# A nanobody at the surface of Babesia glutaredoxin-1

The surface that this nanobody covered on Babesia glutaredoxin-1 was built from helices, short stretches of strand and the adjoining loops. It offered aromatic and aliphatic side chains, accessible backbone groups and a scattering of charges.

Target sequence: METAEISAWINDHLAKSKVVVFSRSTCPYCVKASGILMGEAPSDVTIVDLDDNPNRPAIMEYFRETTGAATVPRVFIGGKFYGDCSKTVSTLQSGELRKALQNAGCHLK

Starting nanobody: QVQLVESGGGSVQAGGSLRLSCAASGSISSFKVVGWFRQAPGKEREGVAALSTRGGNTYYADSVKGRFTVSLDNAKNTVYLQMNSLKPEDTALYYCAADAKYDFVSLFPSAYDYWGQGTQVTVSA

Every structure and outcome here reflects a computational prediction of the interface rather than a laboratory measurement. Numbering is sequential along each chain and follows no antibody scheme.

At the start, the nanobody engaged mainly through its CDR3 loop, with help from CDR2. All mutations were in the binder, and each variant was made from and compared with the reference, the best design up to that point.

## S to A at position 106

Against the reference, this CDR3 mutation likely lost on binding. The serine had only grazed target N11 and G79, yet with alanine the binder could not be placed reliably. Such light contacts did not explain the loss.

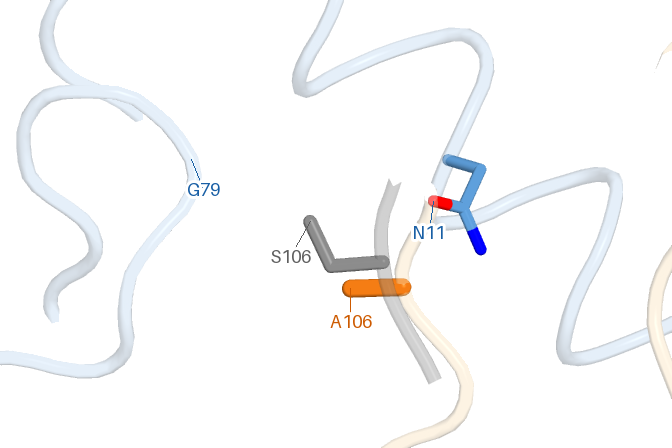
S to A at position 106 near target N11 and G79, with the old side chain gray, the new one orange and target residues blue. Throughout, dashed lines are the polar contacts of just the one model drawn; a bond that most other predictions lack is treated as absent in the text.

## D to E at position 103, S to D at position 106

Computationally, the binder carrying these CDR3 mutations bound far less favorably than the reference. Binder D103 had shared a backbone hydrogen bond with target T66, while S106 lay beside target N11 and G79. The variant had no dependable binding mode, and neither mutation could be blamed individually.

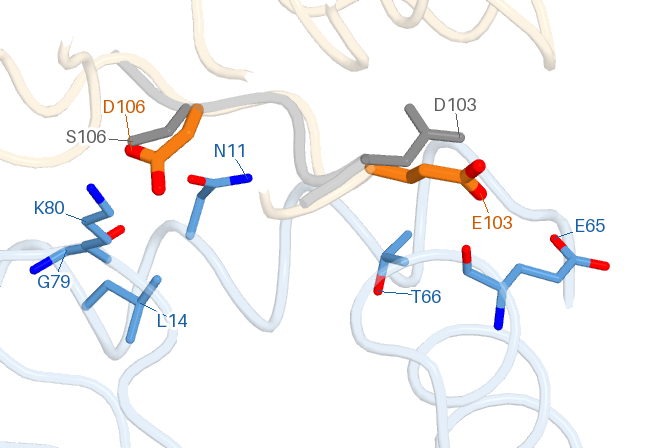
Binder E103 and D106 superposed on the earlier pose, with target N11, T66 and G79.

## K to E at position 101, F to W at position 108

The predicted outcome of this CDR3 pair was a gain in binding, and the variant became the reference. Binder K101 had sat near the like charge of target K87, whereas glutamate formed a salt bridge with target K80. Tryptophan kept the phenylalanine's contacts with target L14, A15 and G79, reached K18 and G78, and hydrogen-bonded to the L14 backbone, as its ring NH allows.

Either mutation could have supplied the gain. Neighboring contacts also shifted: binder Y59 reached target D12, and binder D103 lost its backbone hydrogen bond.

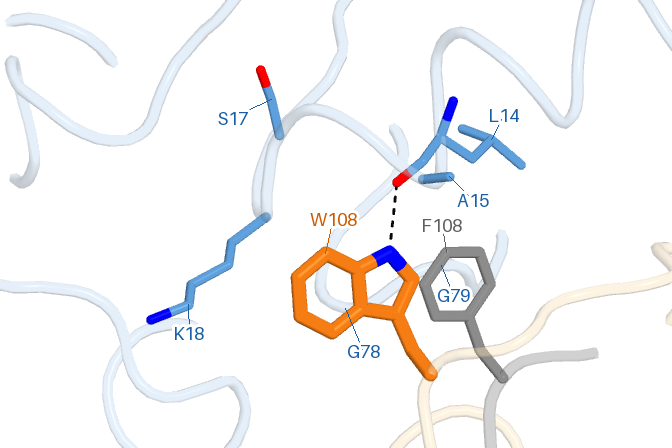
F to W at position 108, with target L14, A15, K18, G78 and G79.

## S to V at position 110

Valine at this CDR3 position likely lost to the reference on binding. Serine had hydrogen-bonded to the backbone of target G78, while valine simply rested against target G78, N103 and A104. The added packing apparently did not repay the missing polar bond.

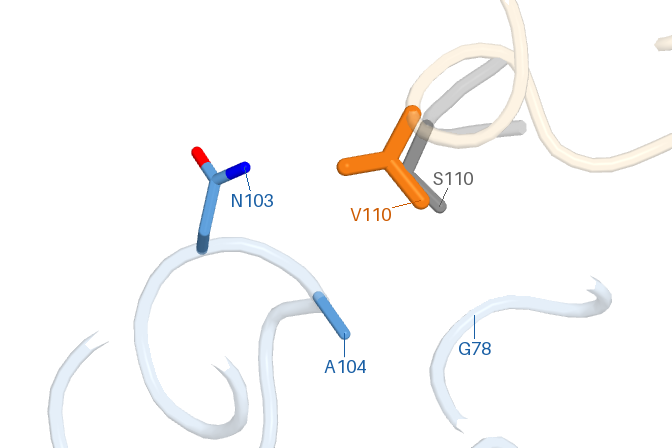
S to V at position 110, with target G78, N103 and A104.

## Y to Q at position 59, V to N at position 105

The binder carrying this pair was computed to bind much less favorably than the reference. In CDR2, Y59 had lain against target N11 and D12 and hydrogen-bonded to the latter; in CDR3, V105 had brushed target S7 and N11. No convincing complex emerged. Removal of the aromatic ring was a plausible cause, though it was not tested alone.

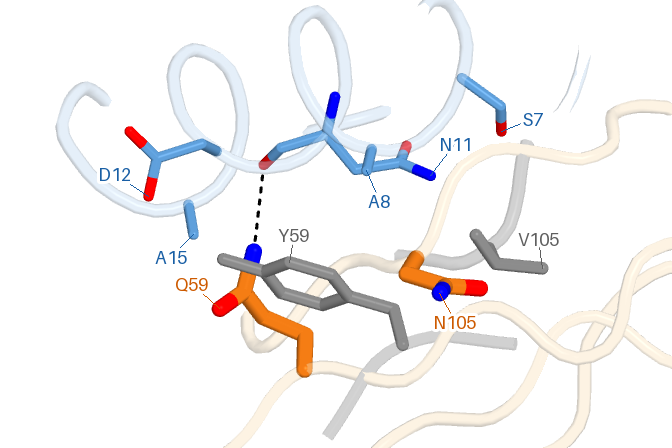
The new binder Q59 and N105, with target S7, N11 and D12.

## V to P at position 105

Proline brought a predicted gain in binding and was carried forward. Where valine had skimmed target S7 and N11, proline settled against N11. Its ring restricts backbone rotation, so it may also have steadied CDR3 in a shape suited to the target helix.

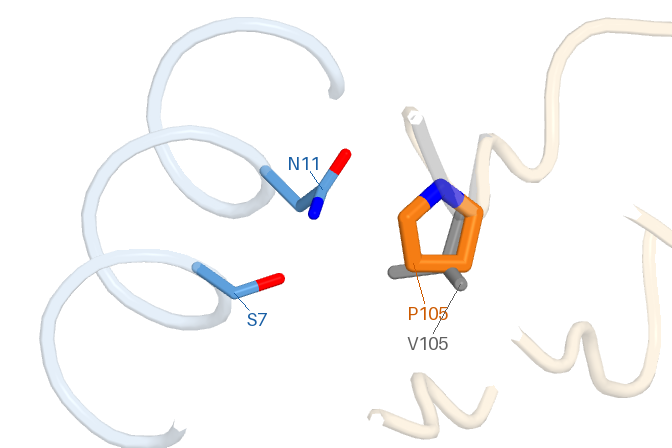
V to P at position 105, with target S7 and N11.

## N to G at position 57

Against the reference, this CDR2 mutation likely lost heavily on binding. Asparagine had leaned on target S7, and glycine made no lasting contact. The penalty was large for so modest a contact, suggesting that glycine also loosened the loop.

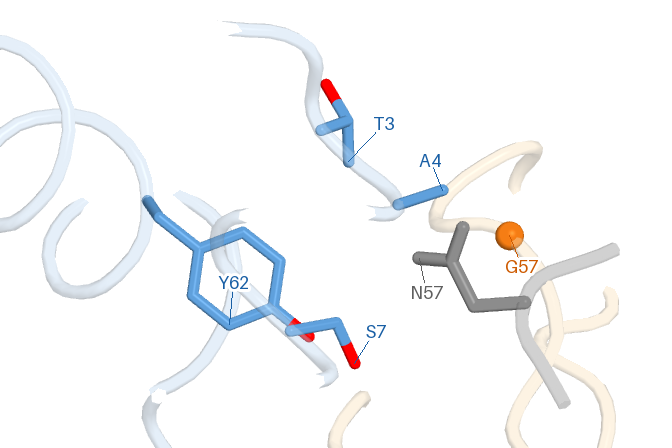
N to G at position 57, with target T3, A4, S7 and Y62.

## E to T at position 101, P to V at position 105

Computationally, this variant bound less favorably than the reference. Threonine gave up the glutamate's packing and salt bridge with target K80, and valine returned to glancing contact with target S7 and N11. Valine had already fared worse than proline, so the cost of the missing bridge remained uncertain.

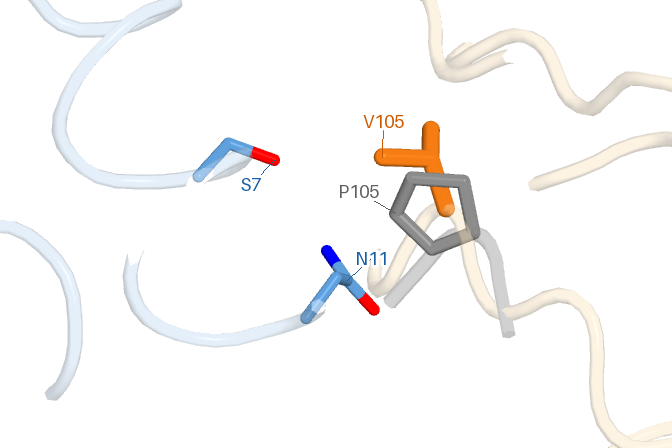
P to V at position 105, with target S7 and N11.

## G to F at position 55, D to Y at position 113

The modelled outcome of this pair was a loss of binding. In CDR2, phenylalanine reached target E65 and T66, where glycine had made no steady contact, and binder N57 gained a hydrogen bond to target S7. In CDR3, however, tyrosine offered nothing in place of the aspartate's salt bridge to target K80. That loss may have outweighed the additions.

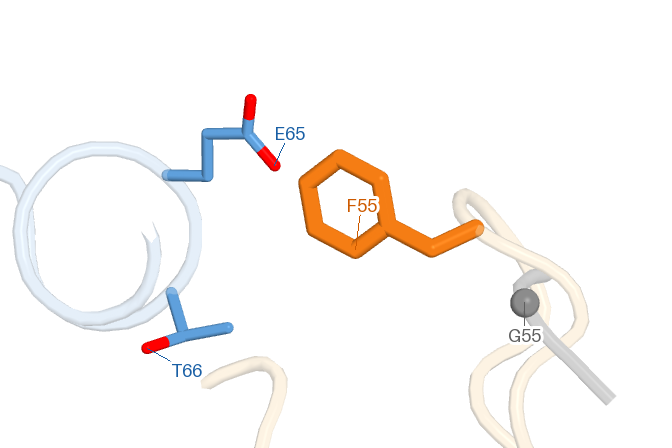
G to F at position 55, with target E65 and T66.

## N to K at position 57, Y to K at position 59

These CDR2 lysines likely lost to the reference on binding by a wide margin. Binder N57 and Y59 had engaged target S7, N11 and D12, but the variant found no reliable placement. Despite the acidic target D12 nearby, long charged chains seemed poor substitutes for the amide and ring.

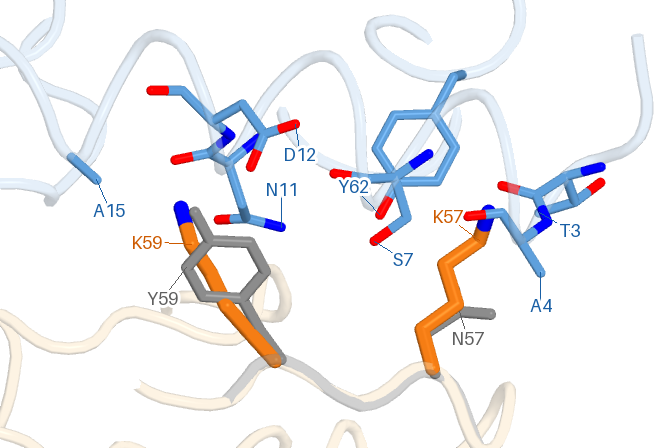
Binder K57 and K59 superposed on the earlier pose, with target S7, N11 and D12.

## D to Q at position 103, S to Q at position 110

The binder with both glutamines was predicted to bind far less favorably than the reference. Binder Q103 gained packing and a backbone hydrogen bond with target T66, which aspartate had only grazed in this reference. Binder Q110 touched target G78 without the serine's hydrogen bond, and binder D113 lost its bridge to target K80. These polar losses may have dominated.

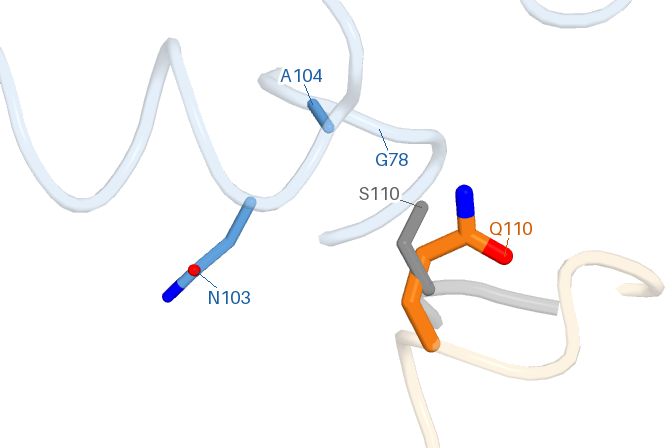
S to Q at position 110, with target G78, N103 and A104.

## T to I at position 53, F to I at position 104

The two isoleucines produced a computed gain in binding, and both entered the reference. Position 53 in CDR2 made no persistent target contact before or after. In CDR3, isoleucine retained the phenylalanine's packing against target Y62, T66 and F76 but relinquished I10, L14, F63 and T67. Meanwhile, binder D103 came to rest against target T66.

A smaller side chain may have let the loop seat better, although an indirect contribution from position 53 remained possible.

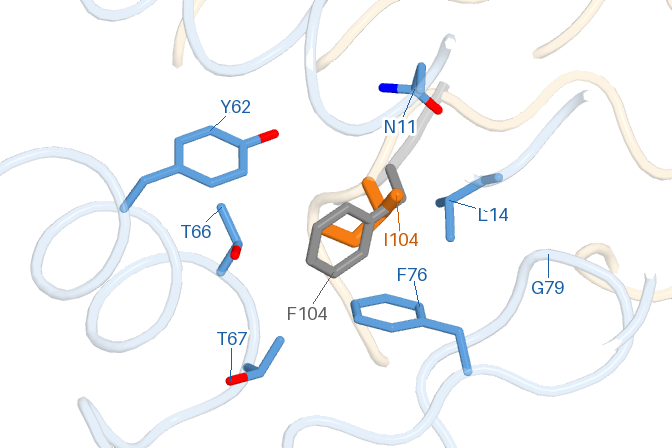
F to I at position 104, with target L14, Y62, T66 and F76.

## P to Q at position 105, S to R at position 106

Against the new reference, this pair likely lost heavily on binding. Binder P105 had lightly touched target S7, N11 and Y62, and S106 by now hydrogen-bonded to the backbone of target G79. The variant had no well-defined pose, perhaps because it combined a freer backbone with bulk where a small hydroxyl had fitted.

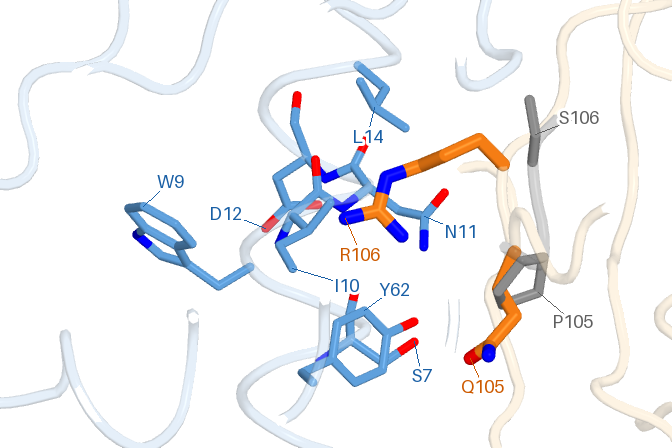
Binder Q105 and R106 superposed on the earlier pose, with target S7, N11, L14 and Y62.

## D to L at position 103, S to D at position 110

Computationally, this variant bound much less favorably than the reference. Binder D103 and S110 had hydrogen-bonded to the backbone of target T66 and G78, respectively, and their replacement left the complex uncertain. A charged aspartate cannot donate a hydrogen bond as the serine hydroxyl can, but either mutation might have been responsible.

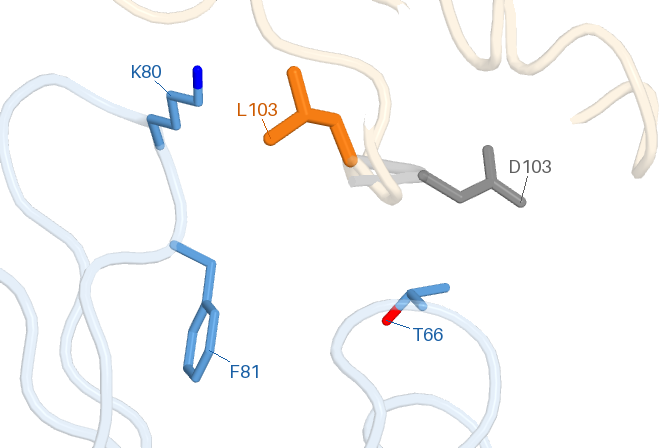
D to L at position 103, superposed on the earlier pose, with target T66, K80 and F81.

## D to N at position 103

The predicted outcome of this conservative mutation was a loss of binding. Asparagine still lay against target T66, but the backbone hydrogen bond disappeared. Since the two side chains are similar in size, the aspartate's charge may have mattered, possibly in shaping the loop.

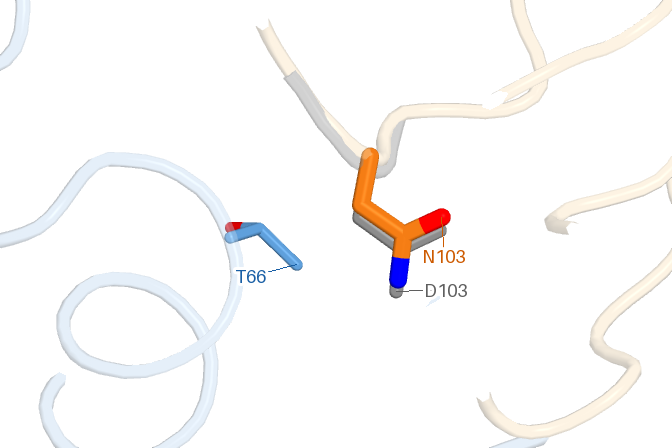
D to N at position 103, with target T66.

## D to L at position 103

Leucine alone likely lost to the reference on binding by a wide margin. The aspartate's packing and backbone bond with target T66 gave way to an unresolved binding mode. This mutation thus sufficed for a large loss, suggesting that the site was ill suited to a hydrophobic chain.

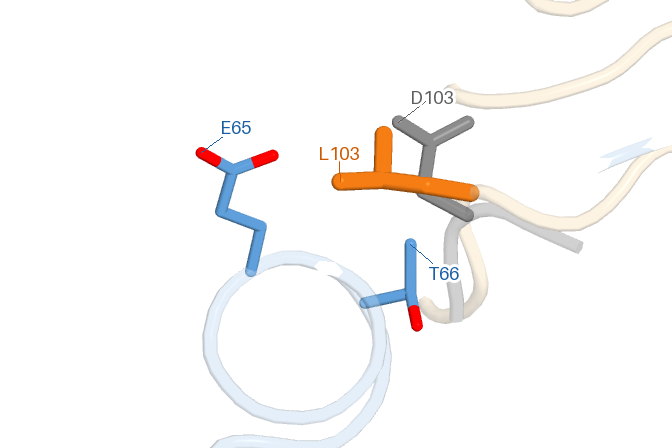
D to L at position 103, with target E65 and T66.

## D to N at position 103, I to F at position 104

The binder carrying this pair was computed to bind far less favorably than the reference. Binder N103 kept the backbone bond to target T66, and phenylalanine added contacts with target I10, N11 and L14. However, binder N57, Y59 and E101 lost their packing against target S7, D12 and K80, respectively. The loss exceeded that with asparagine alone, suggesting that the larger ring made its contacts at the expense of the wider interface.

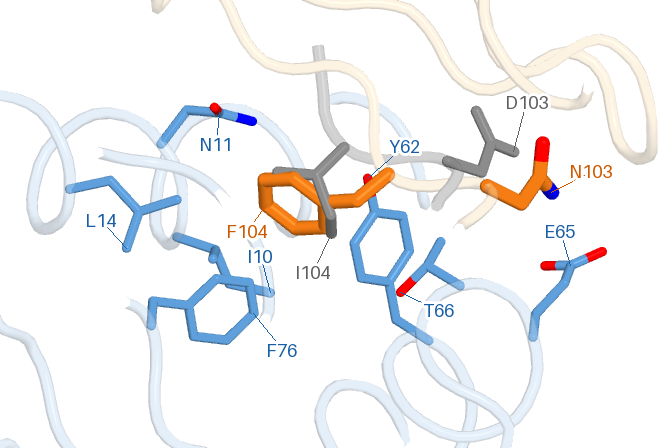
The new binder N103 and F104, with target I10, L14, Y62, T66 and F76.

## The resulting design

The best design overall arose from T to I at position 53 and F to I at position 104, and it retained the earlier E101, P105 and W108. Its predicted binding was far better than that of the start, and its interface was modelled with moderate confidence.

Final nanobody: QVQLVESGGGSVQAGGSLRLSCAASGSISSFKVVGWFRQAPGKEREGVAALSIRGGNTYYADSVKGRFTVSLDNAKNTVYLQMNSLKPEDTALYYCAADAEYDIPSLWPSAYDYWGQGTQVTVSA

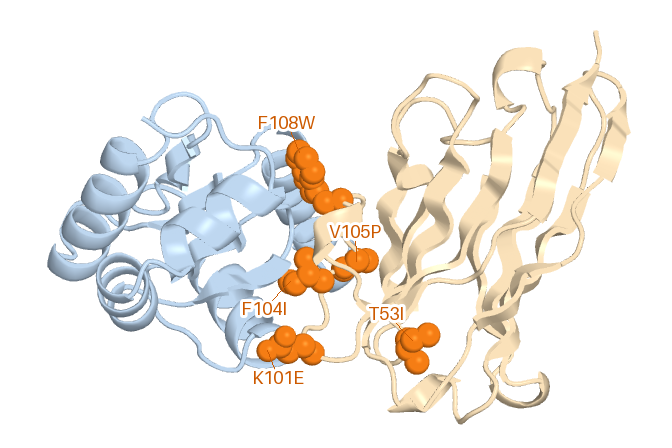
The final complex, with the target pale blue, the binder pale orange and side chains that differ from the start as orange spheres.

## What this surface asked of a binder

The predictions favored acidic binder residues at 99, 101 and 113 around target K80, and small hydroxyl side chains at 106 and 110 for the backbone of target G79 and G78. For packing, the favored design placed tryptophan at 108 beside target L14, tyrosine at 102 against target T67 and F81, and a compact isoleucine at 104 against target Y62, T66 and F76. Binder E101, I104 and W108 each arrived with another mutation, so their individual contributions were less certain.

The predictions also preferred aspartate at 103 and proline at 105, with binder N57 and Y59 along the target's first helix. They disfavored glycine at 57, paired lysines in CDR2, and every variant that replaced binder D103, S106 or S110. Extra packing was generally a poor trade when it came with the loss of a salt bridge or a hydrogen bond to the target backbone.